User: Target sequence: MLKSYHARYKKISLAKERKLIARAQNGSRKSRDELVLRHLSFIAFRLNIKVFSPYLQQYGEDMFSAAIPILYQKVTSYNLNYKDRTGKHRPVRFSSYIWKRIDGFIIDYLRKEFRTIPLASATTGEIKIVHPRHHP
Starting antibody Fv: VH: QVKLVQSGAEVKKPGASVKVSCKASGYTFTDYDIAWVRQAPGQGLEWIGEIDPKDGETNYAQKFQGRATMTADTSTSTVYMELSSLRSEDTAVYYCAREDDDGIAMDVWGQGTTVTVSS VL: DIQMTQSPSSLSASVGDRVTITCQASQDIYDFLNWYQQKPGKAPKLLIYYTDKLESGVPSRFSGSGSGTDYTFTISSLQPEDIATYYCQQFITDPETFGGGTKVEIK

Where do these two meet?

Advisor: The target is an RNA polymerase sigma-70 region 2 domain-containing protein from unclassified Elusimicrobiota, possibly just one domain. The modelled site is largely helical and basic, including Lys16, Arg18, Lys19, Arg23 and Lys30, with loop residues Ser13, Ser28, Leu80 and Asn81 alongside. All structures and binding effects here are computed, not measured.

H: and L: mark the antibody's heavy and light chains, each numbered sequentially; unprefixed residues belong to the target. The template is the best design so far, initially the starting Fv.

User: True or false: compared with the template, H:I104L with L:I92A changes predicted binding very little.

Advisor: False; predicted binding improves. In CDR-H3, H:Ile104 only grazes Ala15 and Lys19, whereas leucine settles against Ala15. In CDR-L3, L:Ala92 gives up isoleucine's packing against Ala22 but keeps the backbone hydrogen bond to Arg23. L:Glu96 loses its salt bridge to Lys19. Leucine's shape may fit better, but neither mutation can be credited alone. Both enter the template.

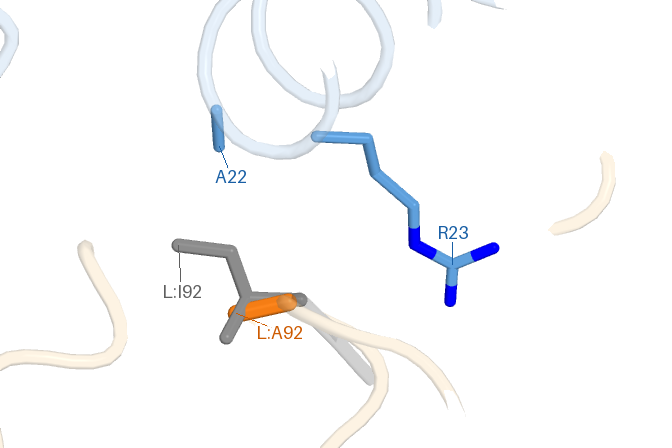
L:I92A beside Ala22 and Arg23, with the old side chain gray, the new one orange and target residues blue. Here and below, any dashes link polar atoms that lie close in one sampled model; the text follows the consensus of the predictions, so the two can differ.

User: True or false: L:F91E would favor binding in the model.

Advisor: True. In CDR-L3, L:Phe91 rests against Lys19; glutamate forms a salt bridge with it instead, retaining the backbone hydrogen bond to Arg23. H:Glu50 also pairs with Arg23, while L:Phe32 loses contact with Ala22. A negative charge probably suits these basic neighbors better than a ring does. The mutation is carried forward.

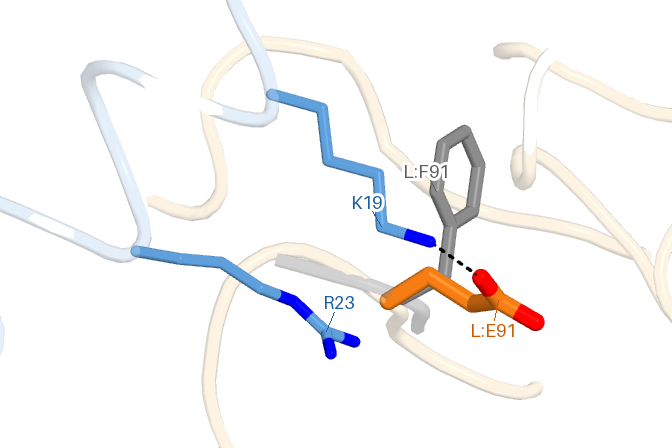
L:F91E with Lys19 and Arg23.

User: My colleague expects H:E99D to bind more poorly than the template. Is that true?

Advisor: No, predicted binding is comparable. H:Glu99 in CDR-H3 only brushes Lys19, and the shorter aspartate makes no lasting contact. With the charge preserved, there seems little to lose. The template is unchanged.

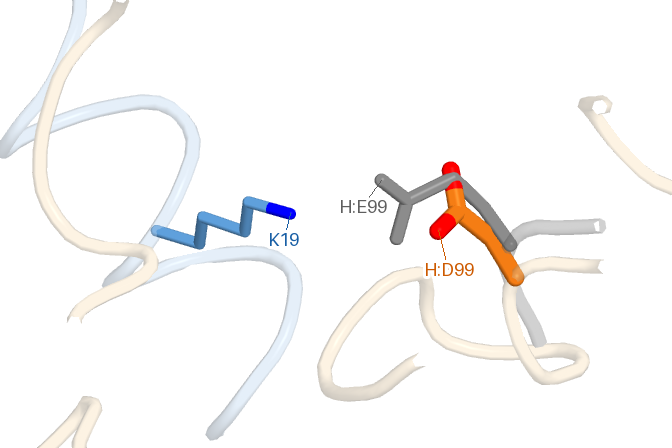
H:E99D near Lys19.

User: Explain how H:D52N changes binding.

Advisor: It leaves predicted binding about as is. H:Asp52 in CDR-H2 forms a salt bridge with Lys30, while neutral asparagine has no stable contact. That bridge appears dispensable, perhaps because other acidic residues lie nearby. The template keeps aspartate.

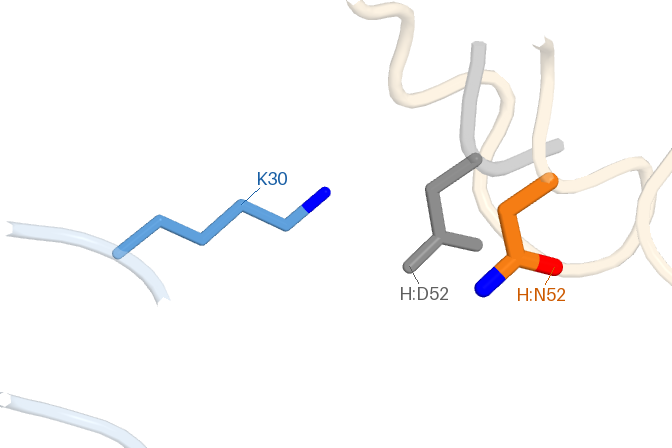
H:D52N near Lys30.

User: True or false: L:E91W makes very little difference to predicted binding.

Advisor: False; predicted binding deteriorates sharply. Tryptophan lies against Lys19 and keeps the backbone hydrogen bond to Arg23, but the salt bridge is gone. L:Phe32 regains Ala22 without making up for it. Both aromatics at this position fare worse than glutamate, suggesting that charge pairing matters more than bulk. L:Glu91 stays.

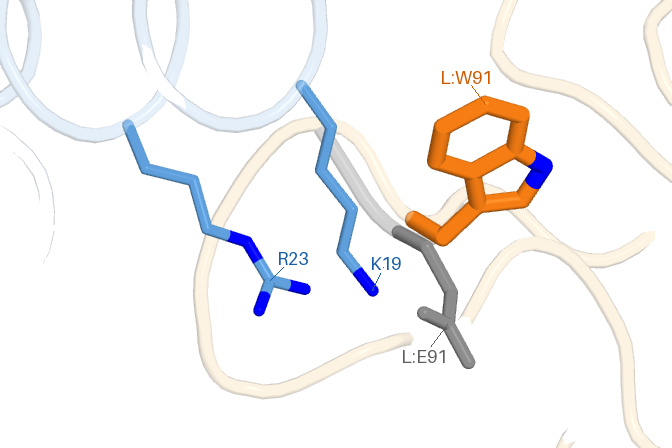
L:E91W with Lys19 and Arg23.

User: True or false: H:D102Y with L:D94L would favor binding.

Advisor: False; the pair is predicted to disfavor it. In CDR-H3, H:Asp102 hydrogen-bonds to Ser13 and contacts Lys16. Tyrosine loses Ser13 but lies along Lys16, Leu20 and Glu34, hydrogen-bonding to the last. In CDR-L3, leucine reduces L:Asp94's salt bridge with Arg23 to simple packing. H:Leu104 picks up Lys16, but H:Glu50 loses its bridge to Arg23 and H:Glu57 its packing against Lys30. Removing acids from a basic site plausibly outweighs the new contacts, though the mutations' shares are unknown. Neither is kept.

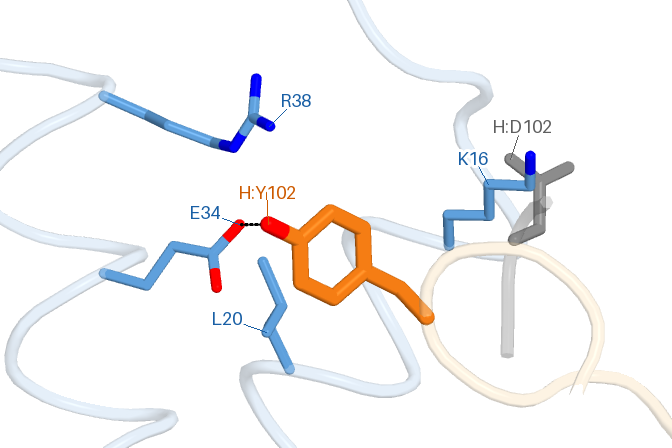
H:D102Y with Lys16, Leu20, Glu34 and Arg38, the old binder superimposed on the new pose.

User: Is my colleague right that L:A92R binds more poorly than the template?

Advisor: Yes, according to the prediction. L:Ala92 now sits only lightly against Ala22 and Arg23. Arginine makes a backbone hydrogen bond to Arg23, so the contacts alone do not explain the decline. A long, positive side chain may be unwelcome beside this basic helix. Alanine remains.

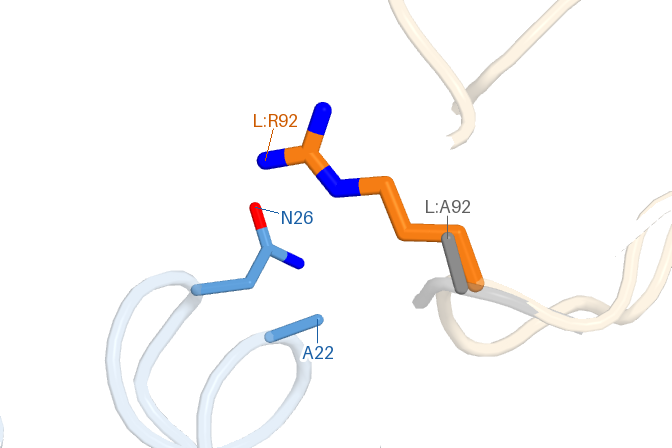
L:A92R beside Ala22 and Asn26.

User: Briefly, how does L:P95R change binding?

Advisor: It boosts predicted binding. Neither proline nor arginine at this CDR-L3 position holds a contact with the target, so the effect looks indirect. L:Gln27 gains a hydrogen bond to Asn26, L:Thr93 gains a backbone hydrogen bond to Arg23, and L:Phe32 meets Ala22 again, while H:Glu57 loses its salt bridge to Lys30. Releasing proline's backbone constraint may let the loop settle better. The mutation joins the template.

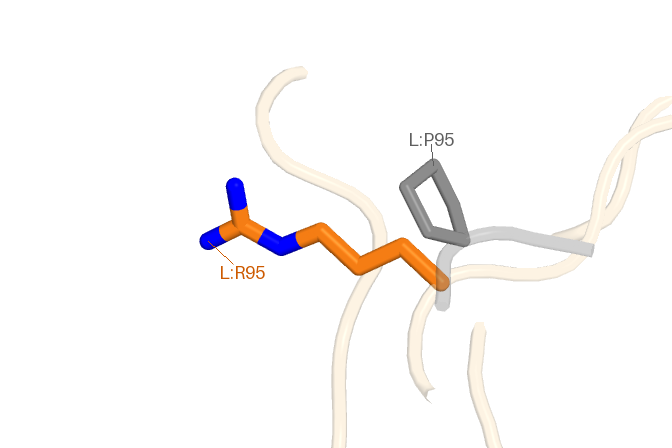
L:P95R, with no target residue close enough to draw.

User: True or false: H:D101L with L:Y50R hardly changes predicted binding.

Advisor: False; predicted binding deteriorates. Aspartate and leucine at H:101 in CDR-H3 both just skim Lys16. In CDR-L2, arginine preserves L:Tyr50's packing against Ala15 but loses its hydrogen bond to Arg18. L:Tyr30 also loses its backbone hydrogen bond to Arg18, though it gains contact with Ala22, as H:Leu104 does with Lys19. Repulsion between the arginines is a plausible cause, but it is not isolated. The template stands.

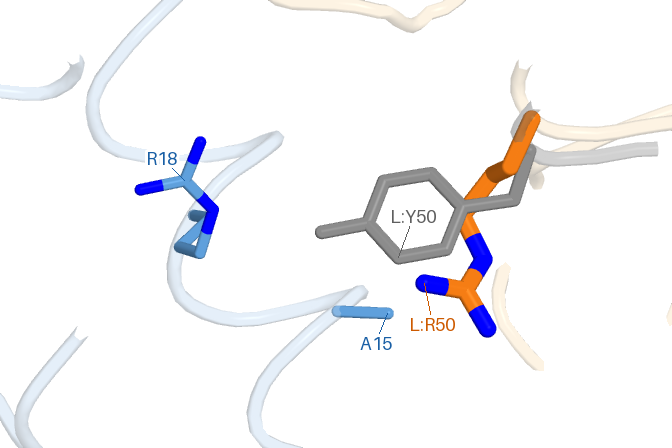
L:Y50R with Ala15 and Arg18.

User: True or false: L:Y30P with L:D94P would favor binding.

Advisor: False; the model disfavors the pair. In CDR-L1, proline keeps L:Tyr30's packing against Leu80 and Asn81 but not the backbone hydrogen bond to Arg18. L:Pro94 nestles against Arg23, Asn26 and Ser28, giving up aspartate's salt bridge to Arg23 and hydrogen bond to Ser28. L:Asp31 gains a salt bridge to Arg18 and a hydrogen bond to His89, evidently not enough. Lost polar contacts or stiffened loops could be responsible. Both mutations are dropped.

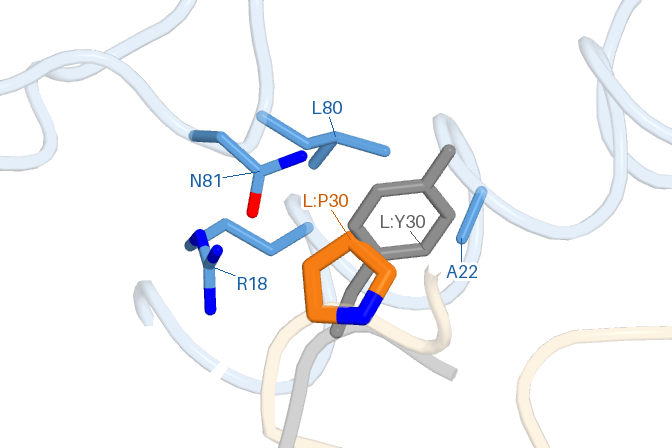
L:Y30P with Arg18, Ala22, Leu80 and Asn81.

User: My colleague thinks H:G103A with L:T93S binds more poorly than the template. Is that so?

Advisor: Yes, the prediction agrees. H:Gly103 in CDR-H3 makes a backbone hydrogen bond to Lys19, which alanine loses. H:Asp102 lets go of Ser13 and Lys16, and H:Asp101 pairs with Lys16 instead. In CDR-L3, serine keeps L:Thr93's backbone bond to Arg23 but not its packing against Asn26, which now hydrogen-bonds to L:Ala92's backbone. The heavy loop may need glycine's flexibility, although threonine's missing methyl could also matter. Neither mutation is adopted.

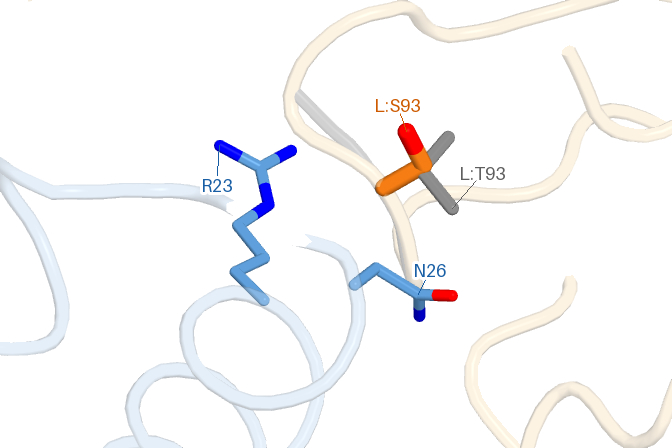
L:T93S with Arg23 and Asn26.

User: What does H:G103L with L:Y30F do to binding?

Advisor: It erodes predicted binding. H:Leu103 loses glycine's bond to Lys19, and H:Asp102 again leaves Ser13 and Lys16. H:Asp101 bridges to Lys16, while H:Leu104 contacts Lys16 and Lys19. L:Phe30 keeps tyrosine's packing against Leu80 and Asn81 but loses the backbone bond to Arg18. The recurring rearrangement suggests that a side chain at H:103 disturbs the loop, though neither candidate tests that alone. The template is retained.

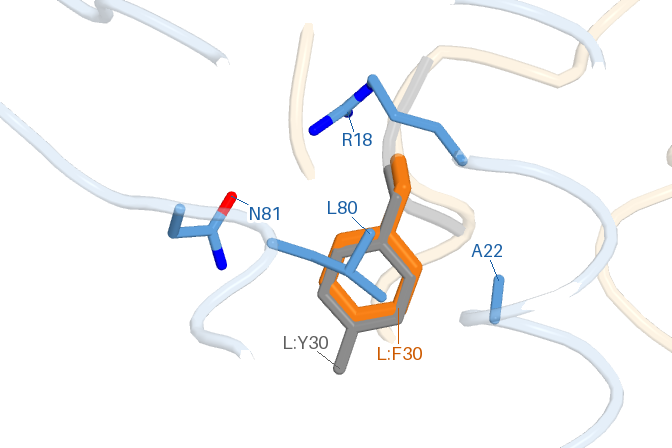
L:Y30F with Arg18, Ala22, Leu80 and Asn81.

User: True or false: H:E57Q changes predicted binding very little.

Advisor: True. In this template, H:Glu57 in CDR-H2 leans against Lys30 without a salt bridge, and the similarly shaped glutamine does likewise. Its charge seems to add little. Glutamate stays.

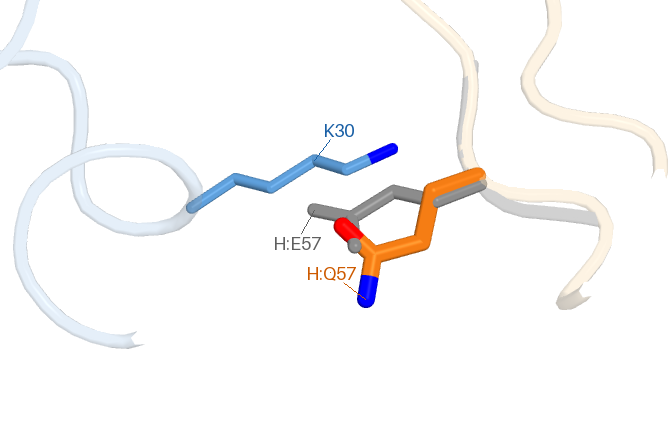
H:E57Q beside Lys30.

User: True or false: H:L104F would favor binding.

Advisor: False; it is predicted to disfavor binding. Phenylalanine touches Ala15 as leucine does, but H:Asp102 loses its packing against Lys16 and L:Tyr30 its backbone bond to Arg18. The larger ring may nudge neighboring loops out of place. Leucine is kept.

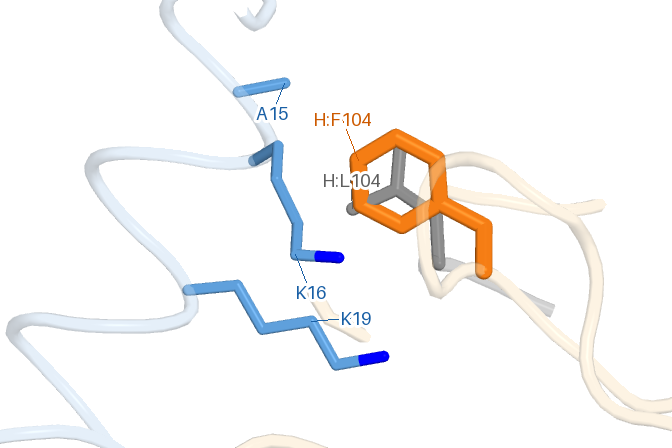
H:L104F with Ala15, Lys16 and Lys19.

User: Does H:D52T with L:A92L bind more poorly than the template, as my colleague thinks?

Advisor: Yes, far more poorly in the prediction. H:Thr52 only grazes Lys30, and H:Glu57 takes over the salt bridge. Unlike alanine, L:Leu92 presses against Ala22 and makes a backbone hydrogen bond to Arg23, but L:Phe32 loses Ala22, and both L:Gln27 and L:Thr93 lose Asn26. Since H:D52N is tolerated and L:A92R is not, crowding at L:92 is the likelier cause, although threonine may contribute. Neither mutation is carried forward.

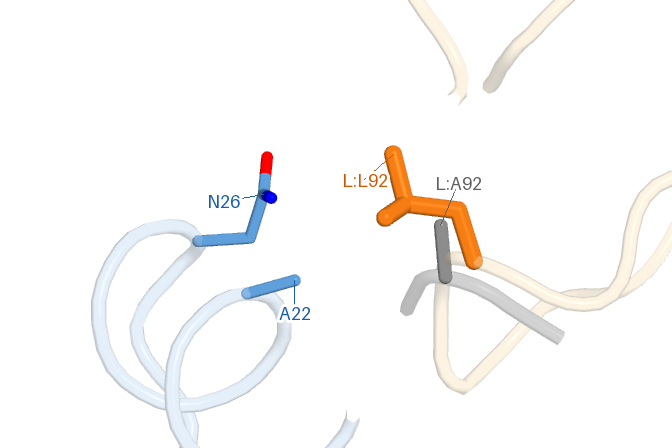
L:A92L beside Ala22 and Asn26.

User: Explain briefly how H:D101P changes binding.

Advisor: It leaves predicted binding essentially as is. Aspartate and proline both have only glancing contact with Lys16, so this position apparently contributes little directly. The template keeps aspartate.

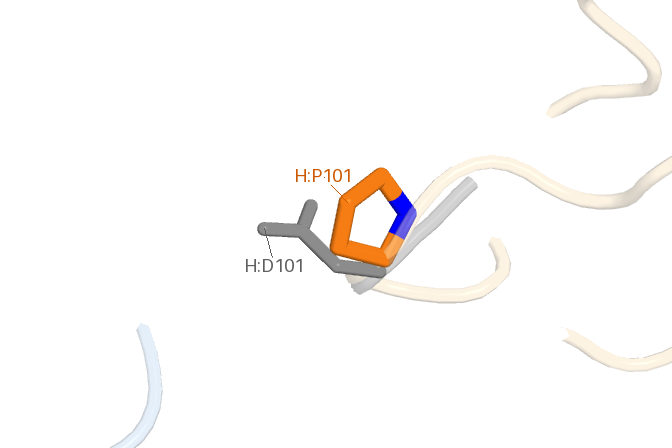
H:D101P, with no target residue near enough to be shown.

User: Which design is best overall?

Advisor: The one carrying H:I104L, L:F91E, L:I92A and L:P95R. It is predicted to bind far better than the starting Fv, with a confidently modelled interface.

Final sequence: VH: QVKLVQSGAEVKKPGASVKVSCKASGYTFTDYDIAWVRQAPGQGLEWIGEIDPKDGETNYAQKFQGRATMTADTSTSTVYMELSSLRSEDTAVYYCAREDDDGLAMDVWGQGTTVTVSS VL: DIQMTQSPSSLSASVGDRVTITCQASQDIYDFLNWYQQKPGKAPKLLIYYTDKLESGVPSRFSGSGSGTDYTFTISSLQPEDIATYYCQQEATDRETFGGGTKVEIK

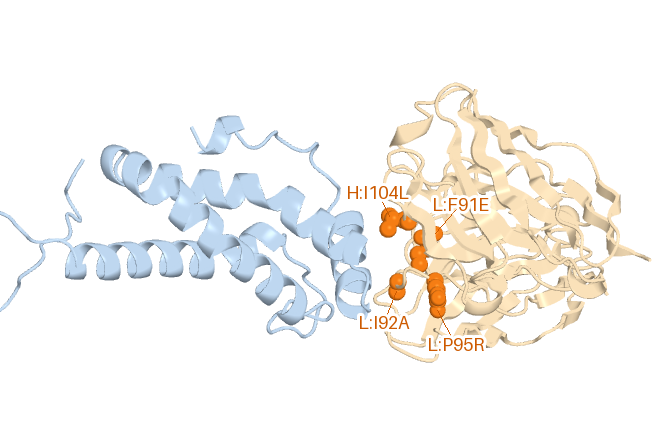
The whole final complex, with the target pale blue, the binder pale orange and side chains that differ from the start as orange spheres.

User: What does this target want from a binder?

Advisor: The predictions favor acidic side chains facing Lys19 and Arg23. The clearest case is L:Glu91, which pairs with both in the final model, while L:Asp94, L:Glu96 and H:Glu50 also engage Arg23. Around Lys30, the charge of either H:Asp52 or H:Glu57 seems individually expendable, and H:99 and H:101 tolerate the single changes tried.

Size appears to matter too: the predictions favor a small residue at L:92 and leucine rather than phenylalanine at H:104, against Ala15. Replacing L:Pro95 with arginine helps, apparently through the loop. Paired mutations give weaker support for keeping H:Gly103 at Lys19, H:Asp102 at Ser13 and Lys16, L:Thr93 at Asn26, and L:Tyr30 and L:Tyr50 at Arg18.

The predictions argue against aromatics at L:91, bulk at L:92 or H:103, positive charge directly facing the basic helix, and trading central polar contacts for extra packing.